A nanobody against the acyl carrier protein of Cyanophora

Our target was the acyl carrier protein of Cyanophora, from a family of small proteins that carry growing fatty acid chains. The site was a largely helical surface formed by its N-terminal helix, a helix near its C-terminus and adjoining loops. The binder was a nanobody of 121 residues, numbered here sequentially along the chain.

Target sequence: MSLSEQAILEQDKNIVSNIVQDILCEQISIEKTELNLDLYIYEDLKIDSLDLVEIIKQIEEKFDIKIDDSKILYMNTLEEFIDFTLQTIYMKHGFEYLQNKQF

Starting nanobody: QVQLVESGGGLVQAGGSLRLSCTASGYTGDFSIMAWYRQAPGKERELVAAISTDGSTYYADSVKGRFTISRDNTKNTVSLQMDSLKPEDTAVYYCNALLIDFRRFPMETFWGQGTQVTVSS

Modelled complex:
Amino acid sequence: MSLSEQAILEQDKNIVSNIVQDILCEQISIEKTELNLDLYIYEDLKIDSLDLVEIIKQIEEKFDIKIDDSKILYMNTLEEFIDFTLQTIYMKHGFEYLQNKQF
Amino acid sequence: QVQLVESGGGLVQAGGSLRLSCTASGYTGDFSIMAWYRQAPGKERELVAAISTDGSTYYADSVKGRFTISRDNTKNTVSLQMDSLKPEDTAVYYCNALLIDFRRFPMETFWGQGTQVTVSS
Repeated sequence: MSLSEQAILEQDKNIVSNIVQDILCEQISIEKTELNLDLYIYEDLKIDSLDLVEIIKQIEEKFDIKIDDSKILYMNTLEEFIDFTLQTIYMKHGFEYLQNKQF
Repeated sequence: QVQLVESGGGLVQAGGSLRLSCTASGYTGDFSIMAWYRQAPGKERELVAAISTDGSTYYADSVKGRFTISRDNTKNTVSLQMDSLKPEDTAVYYCNALLIDFRRFPMETFWGQGTQVTVSS
């Protein structure tokens, strides 16, 4: 893999991470400085099921994707949540989508 | 050292069929996504079909019902069955493999060199 491809993947993950964290912070009224990728979403953030549904809907709208509820619920950390979102984006839109779209 | 090698391209008459195959060497784990992209002359590369480790699939609207993606994780092989081929399917087809959850290391993507598919009227 070329260095430019590695940089694209890292940038794409940062784009998704920033958007997911913004949505999360807005929905549950916390500051971004309270988040890190190792946090356990359910245990550390204590997100209830209604908040989770709304967070998922906002992510789906933002990226024009459909997130499989049966799979996202097995994601424990914030990083796993972000990586699954990124995987879902790449499955529907392909590798180049995030670089070609304004967010 | 990961290498993706495509095969199965060629020249075919409209309405015909081809089966593309792509085998990964130099990696023994499972790729998160294996996919086929295509690029026609003067056009941007586009996603054709993708398949995840759990067998979930995606198809571009232009190929739905005509193309079928499948994977054999025991051989790290992805295939694309292309039926009812049209001249507009003419392109170089590229195999792509993506590692997202590769043991908390940076994610990686790999590309094949491409195989030509030409569909004549």

Every structure and binding outcome described here came from a computer prediction, and none was measured.

At the start, the binder's CDR3 lay across target Leu9 and Tyr90, CDR1 and CDR2 gathered around target Met91, and CDR2 also reached target Lys71. Framework residues met the target loop from Gly94 to Glu96. At each step, a script made one or more substitutions in the incumbent, the best design so far, and the result was compared with it.

1. Met107Ile, in CDR3, underperformed badly in silico. The methionine had rested against target Leu9, Lys13 and Leu86, with its backbone hydrogen-bonded to Gln6. The variant could not be placed on the target with confidence. Perhaps this spot needed a long, flexible side chain, which isoleucine, branched close to the backbone, could not imitate.

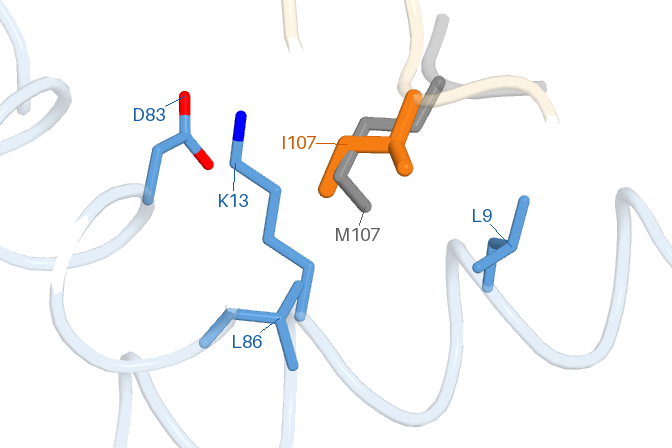
Met107Ile beside target Leu9, Lys13, Asp83 and Leu86, with the old side chain in gray, the new one in orange and the target's residues in blue. These views use one predicted model apiece and draw its polar contacts as dashes; some don't hold up in repeat predictions, and the text doesn't count them.

2. Thr109Leu, also in CDR3, came out ahead in the prediction and became the incumbent. Threonine had touched target Met1, Glu5, Leu9 and Phe95, and leucine kept all but Leu9. Since it found no new partners, the gain probably came from putting a wholly nonpolar side chain among mostly greasy neighbors.

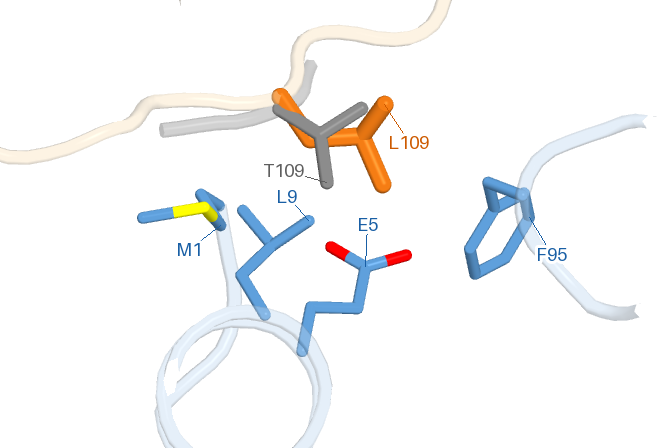
Thr109Leu with target Met1, Glu5, Leu9 and Phe95.

3. Leu109Asp, at the same position, was expected to hurt binding severely. Where leucine had nestled against target Met1, Glu5 and Phe95, aspartate left no reliable model of the complex. A carboxylate there would likely be stripped of water by the nonpolar residues and repelled by Glu5. Leucine stayed.

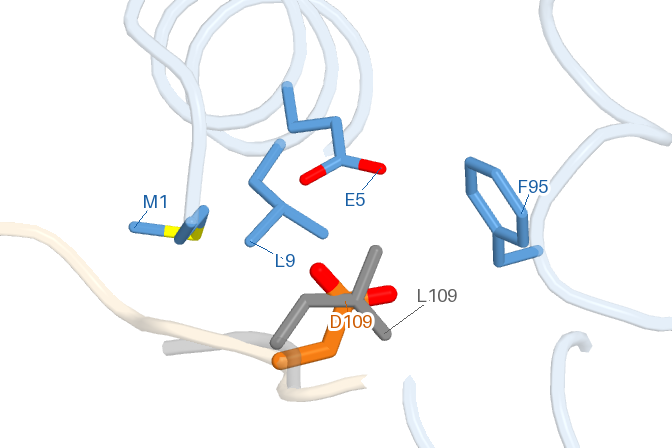
Leu109Asp, laid onto the earlier design's pose, with target Met1, Glu5, Leu9 and Phe95.

4. Ser52Asp, in CDR2, finished about level in the prediction and was not kept. Aspartate preserved the serine's contact with target Met91 and added a salt bridge to Lys71, while binder Leu98 lost touch with target Leu9. An extra salt bridge, then, did not guarantee a better design.

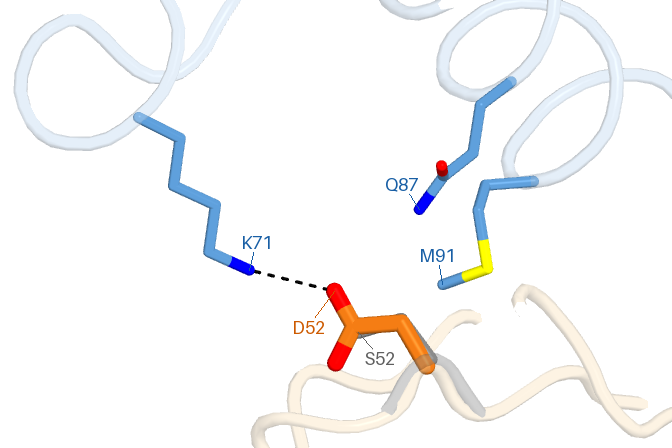
Ser52Asp with target Lys71, Gln87 and Met91.

5. Ile51Ser, next door, made no real difference in silico, and the incumbent stood. Both residues only grazed target Met91, which suggested that this side chain had little part in the interface.

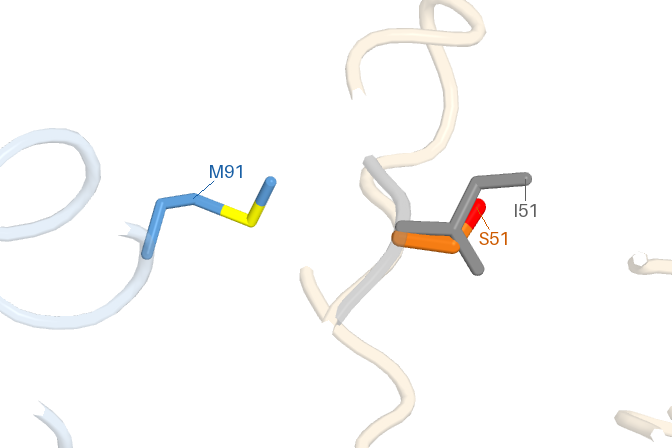
Ile51Ser with target Met91.

6. Ile33Leu in CDR1, Asp54Glu in CDR2, and Arg103Tyr and Glu108Lys in CDR3 together came out behind in the prediction. Leu33 held target Tyr90 and Met91 but let go of Gln87. Glu54 still touched Lys71 without the salt bridge, Lys108 gave up packing against Met1, and position 103 had no lasting contact either way. Binder Met107 and Leu109 also rearranged their contacts. No single substitution could be blamed, and all were dropped.

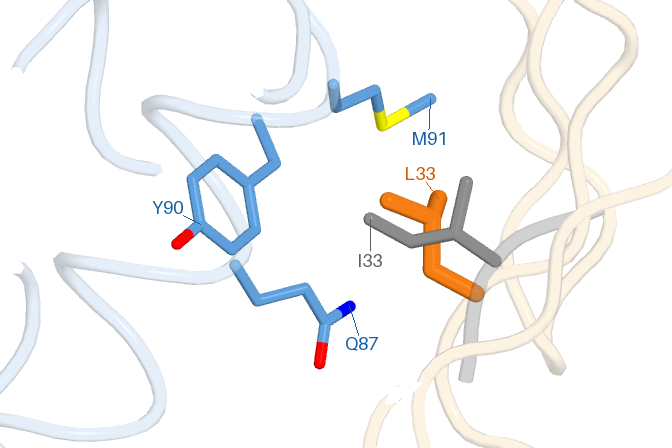
Ile33Leu with target Gln87, Tyr90 and Met91.

7. Ser32Ala, Ser52Tyr, Tyr58Asp and Glu108Asp, spread over all three CDRs, underperformed by a wide margin in silico. Before, Ser32 had brushed target Gln87, Ser52 and Tyr58 had flanked Met91, Tyr58 had bonded to the Lys92 backbone, and Glu108 had touched Met1. Afterward, no trustworthy pose emerged. New bulk and charge beside Met91 were plausible causes, though neither was tested alone.

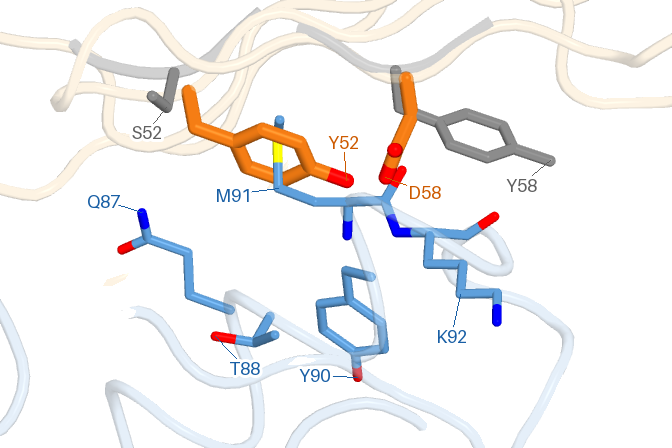
Ser52Tyr and Tyr58Asp, laid onto the earlier design's pose, with target Gln87, Thr88, Tyr90, Met91 and Lys92.

8. Thr57Asn, in CDR2, was expected neither to help nor to hurt appreciably. Old and new side chains alike sat at the fringe of target Met91. Neighboring binder Tyr58 lost its hydrogen bond to the target's Lys92 backbone, at no evident cost. The incumbent remained.

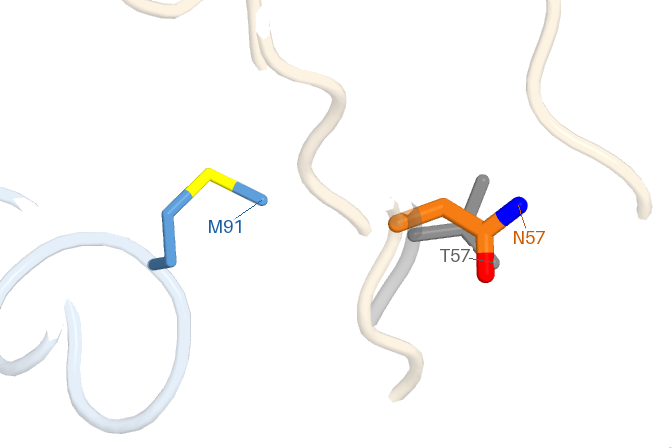
Thr57Asn with target Met91.

9. With Ser56Asn, again in CDR2, the design fell behind in the prediction. In the incumbent, serine had only lightly touched target Lys71 and Met91; asparagine brushed Asp68 and Met91 instead. Binder Leu98 also slipped off target Leu9. Drifting away from Lys71 may have mattered, but such faint contacts explained little.

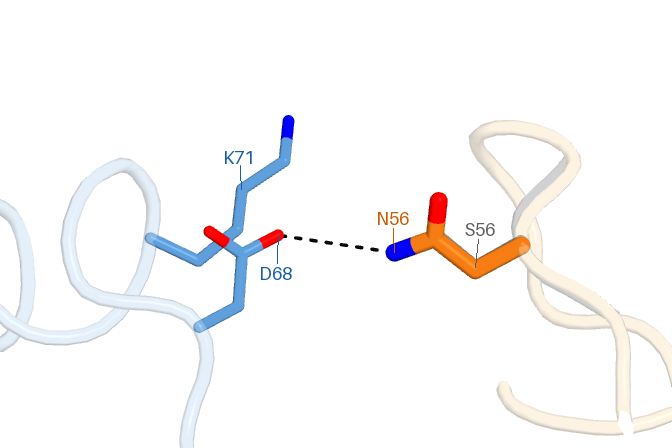
Ser56Asn with target Asp68 and Lys71.

10. Asp54Gly, in the same loop, underperformed in silico. Aspartate had leaned on target Lys71 and formed a salt bridge with it, whereas glycine made no steady contact. Farther away, binder Leu98 and Glu108 lost target Leu9 and Met1, respectively. The charge pair appeared worth keeping, although glycine may also have loosened the loop.

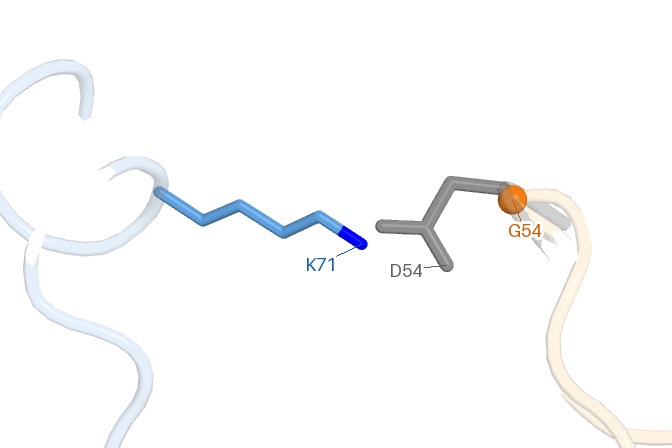
Asp54Gly with target Lys71.

11. Ile33Thr, in CDR1, came out far behind in the prediction. Isoleucine had packed against target Gln87, Tyr90 and Met91, and threonine traded all that for a hydrogen bond to Gln87. Binder Leu98 turned from target Leu9 and Tyr90 toward Gln87 as well. In this design, at least, polar contacts seemed a poor replacement for nonpolar cover over Tyr90 and Met91.

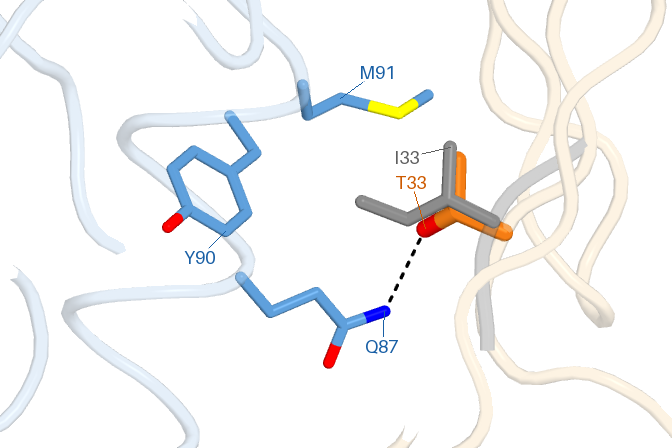
Ile33Thr with target Gln87, Tyr90 and Met91.

12. Tyr58Asn, in CDR2, outperformed the incumbent in silico and took its place. Tyrosine had lain against target Met91 and Lys92 and bonded to the Lys92 backbone. Asparagine still touched Met91 and formed hydrogen bonds to the backbone of both residues. Its compact amide probably suited the end of this helix, where backbone groups tend to lack partners.

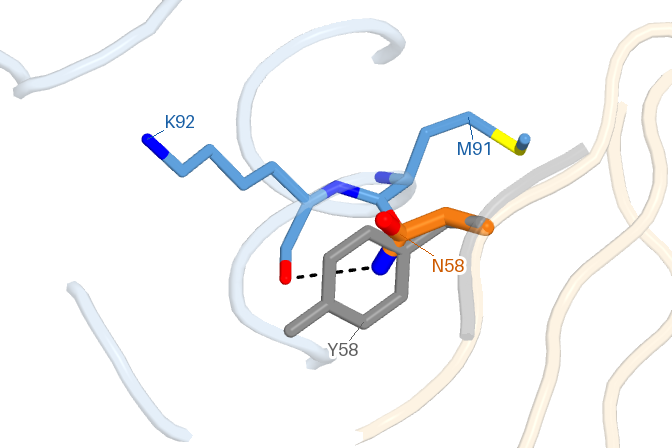
Tyr58Asn with target Met91 and Lys92.

13. Ile33Thr, Ile51Tyr, Ile100Ser and Phe102His, across the three CDRs, roughly tied with the incumbent in the prediction and were not adopted. Thr33 retained only target Met91, which Tyr51 merely grazed. Ile100 had covered target Asp83, Leu86, Gln87 and Tyr90, but serine hardly reached Asp83, and His102 kept Glu80 while losing Asp83. In the framework, Tyr37 gained packing against target Phe95, and Arg45 a salt bridge to Glu5. Those gains may have compensated, but the contacts did not really explain why Thr33, so costly earlier, was tolerated here.

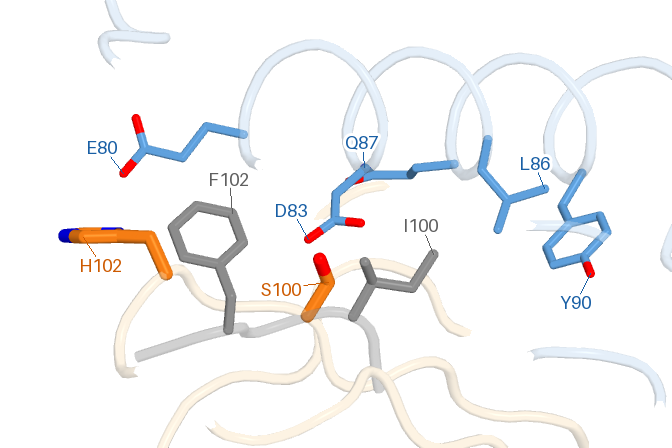
Phe102His and Ile100Ser with target Glu80, Asp83, Leu86, Gln87 and Tyr90.

14. Leu109Phe, back in CDR3, was expected to hurt. The ring kept target Phe95 and reached Leu9, but gave up the leucine's contacts with Met1 and Glu5, while binder Leu98 lost Leu9. Being nonpolar was apparently not enough, and the ring may have been too large for the space.

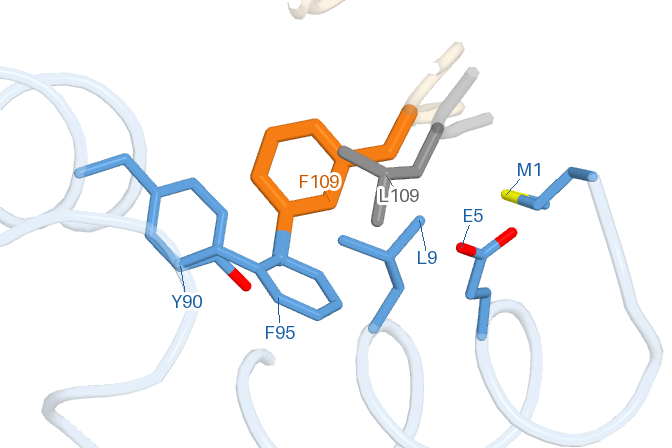
Leu109Phe with target Met1, Glu5, Leu9, Tyr90 and Phe95.

15. Glu108Ile, beside it, also underperformed in silico. Glutamate had packed against target Met1, while isoleucine only skimmed Met1 and Leu9. Despite some new packing elsewhere, the binder lost the contacts of Ser56 with target Lys71, Leu98 with Leu9 and Leu109 with Glu5. The branched side chain may have nudged CDR3 out of place.

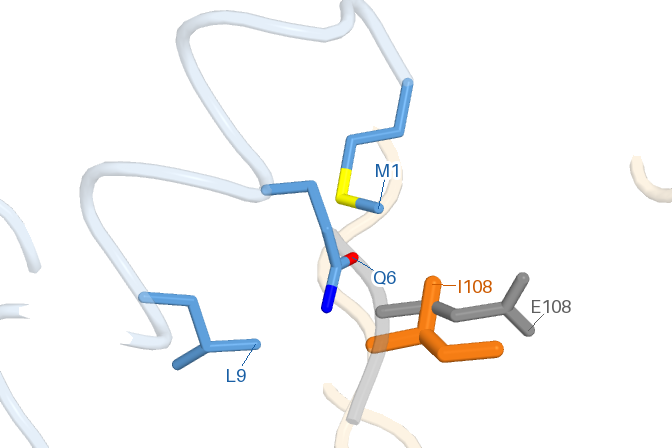
Glu108Ile with target Met1, Gln6 and Leu9.

16. Asn58Tyr in CDR2, with Ile100Met, Phe102Leu and Leu109Asn in CDR3, landed far behind in the prediction. Tyr58 touched target Met91 and Lys92 without the asparagine's backbone hydrogen bonds. Met100 lost target Tyr90, Leu102 lost Glu80, and Asn109 kept only Phe95. The changes at 58 and 109 ran against earlier gains, but the damage could not be apportioned.

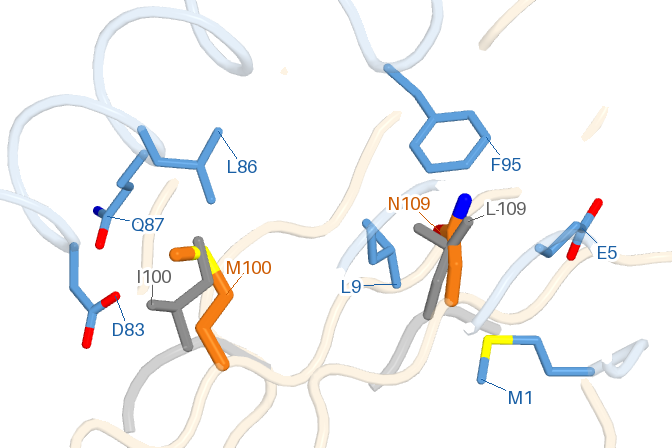
Ile100Met and Leu109Asn with target Met1, Glu5, Leu9, Asp83, Leu86, Gln87 and Phe95.

17. Leu98Asp, in CDR3, was expected to hurt greatly. Leucine had bridged target Leu9 and Tyr90; aspartate instead hydrogen-bonded to Gln87, and the whole binder shifted. New framework contacts appeared, but binder Ile33 left target Tyr90, Met107 left Leu9, and Ser56 lost its bond to Lys71. The nonpolar center of the site evidently accommodated a charge poorly.

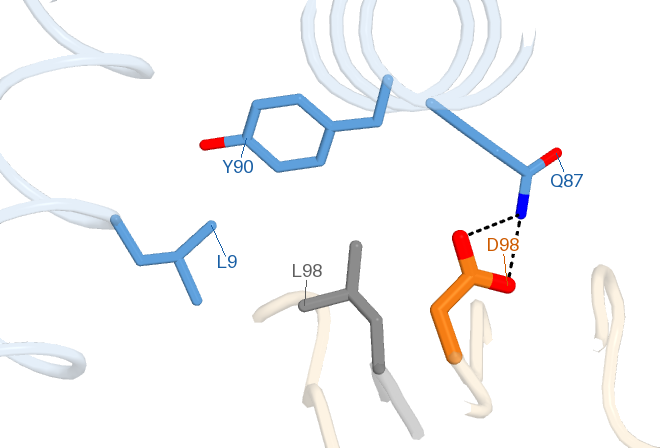
Leu98Asp with target Leu9, Gln87 and Tyr90.

18. Ser32Gly, in CDR1, came out behind in the prediction. Either residue made only glancing contact with target Gln87, so the cause was probably indirect, perhaps a more flexible loop. The framework gained contacts, but binder Asp54 moved close to the like-charged target Asp68, Ser56 lost its bond to Lys71, and Leu109 left Glu5.

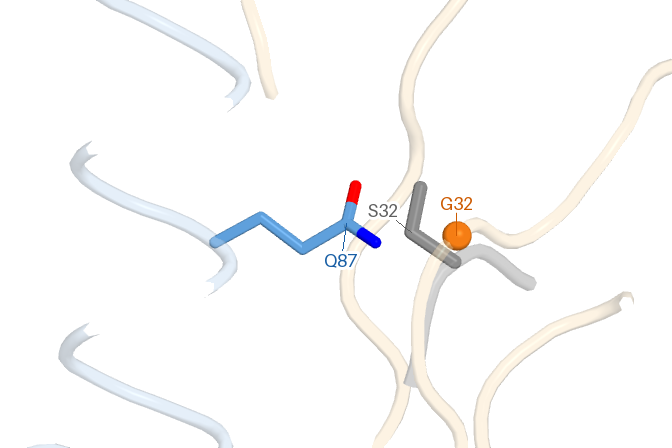
Ser32Gly with target Gln87.

19. Thr53Ser and Ser56Asp in CDR2, with Leu109Val and Phe110His in CDR3, outperformed the incumbent in silico and were all kept. Asp56 turned the serine's hydrogen bond with target Lys71 into a salt bridge, despite lying near Asp68. Val109 exchanged target Met1 for Leu9 while holding Glu5 and Phe95. Position 53 had no steady contact before or after, and His110 lost a faint one with Met1. Nearby, binder Leu98 moved from target Leu9 to Phe95, and Met107 left Leu86 but bonded through its backbone to Gln6. Asp56 and Val109 were plausible contributors, but the credit belonged to the set.

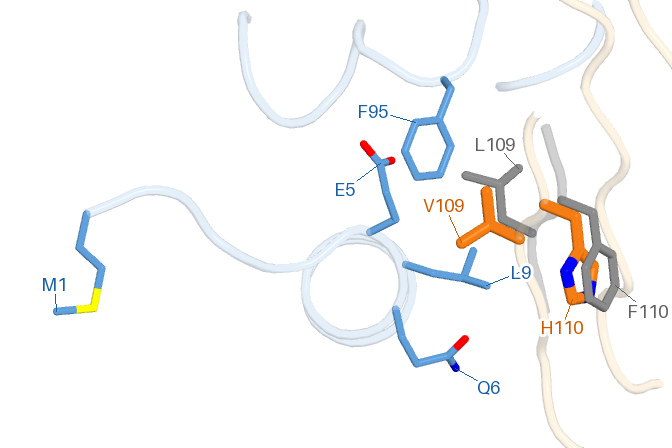
Leu109Val and Phe110His with target Met1, Glu5, Gln6, Leu9 and Phe95.

That design was the best overall. It differed from the start by Thr53Ser, Ser56Asp, Tyr58Asn, Thr109Val and Phe110His, came out far ahead of it in the prediction, and had a confidently modelled interface.

Final nanobody: QVQLVESGGGLVQAGGSLRLSCTASGYTGDFSIMAWYRQAPGKERELVAAISSDGDTNYADSVKGRFTISRDNTKNTVSLQMDSLKPEDTAVYYCNALLIDFRRFPMEVHWGQGTQVTVSS

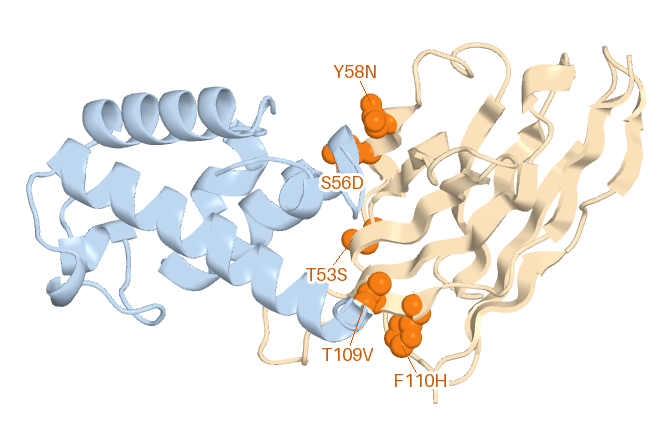
The whole final complex, with the target in pale blue, the binder in pale orange and the side chains that differ from the start as orange spheres.

So what did this target want? Above all, the predictions favored nonpolar cover over target Leu9, Tyr90, Met91 and Phe95. On the binder, that meant leucine at 98, flexible methionine at 107, a modest aliphatic residue such as leucine or valine at 109, and isoleucine at 33. Ile100 and Phe102 extended the packing toward target Asp83, although one combination replaced both of them and Ile33 with little net effect.

Around that core, the predictions favored well-placed polar groups: asparagine at binder position 58 for the backbone of target Met91 and Lys92, and aspartate at 54 for Lys71, joined by Asp56 as part of a combination. Framework Tyr37, Arg45, Leu47 and Trp111 held target Gly94 to Glu96 and Glu5, but were never varied.

The predictions argued against aspartate at binder positions 98 and 109, an aromatic ring at 109, isoleucine at 107 or 108, asparagine at 56, and glycine at 32 or 54. They also discouraged giving up central packing for a hydrogen bond to target Gln87.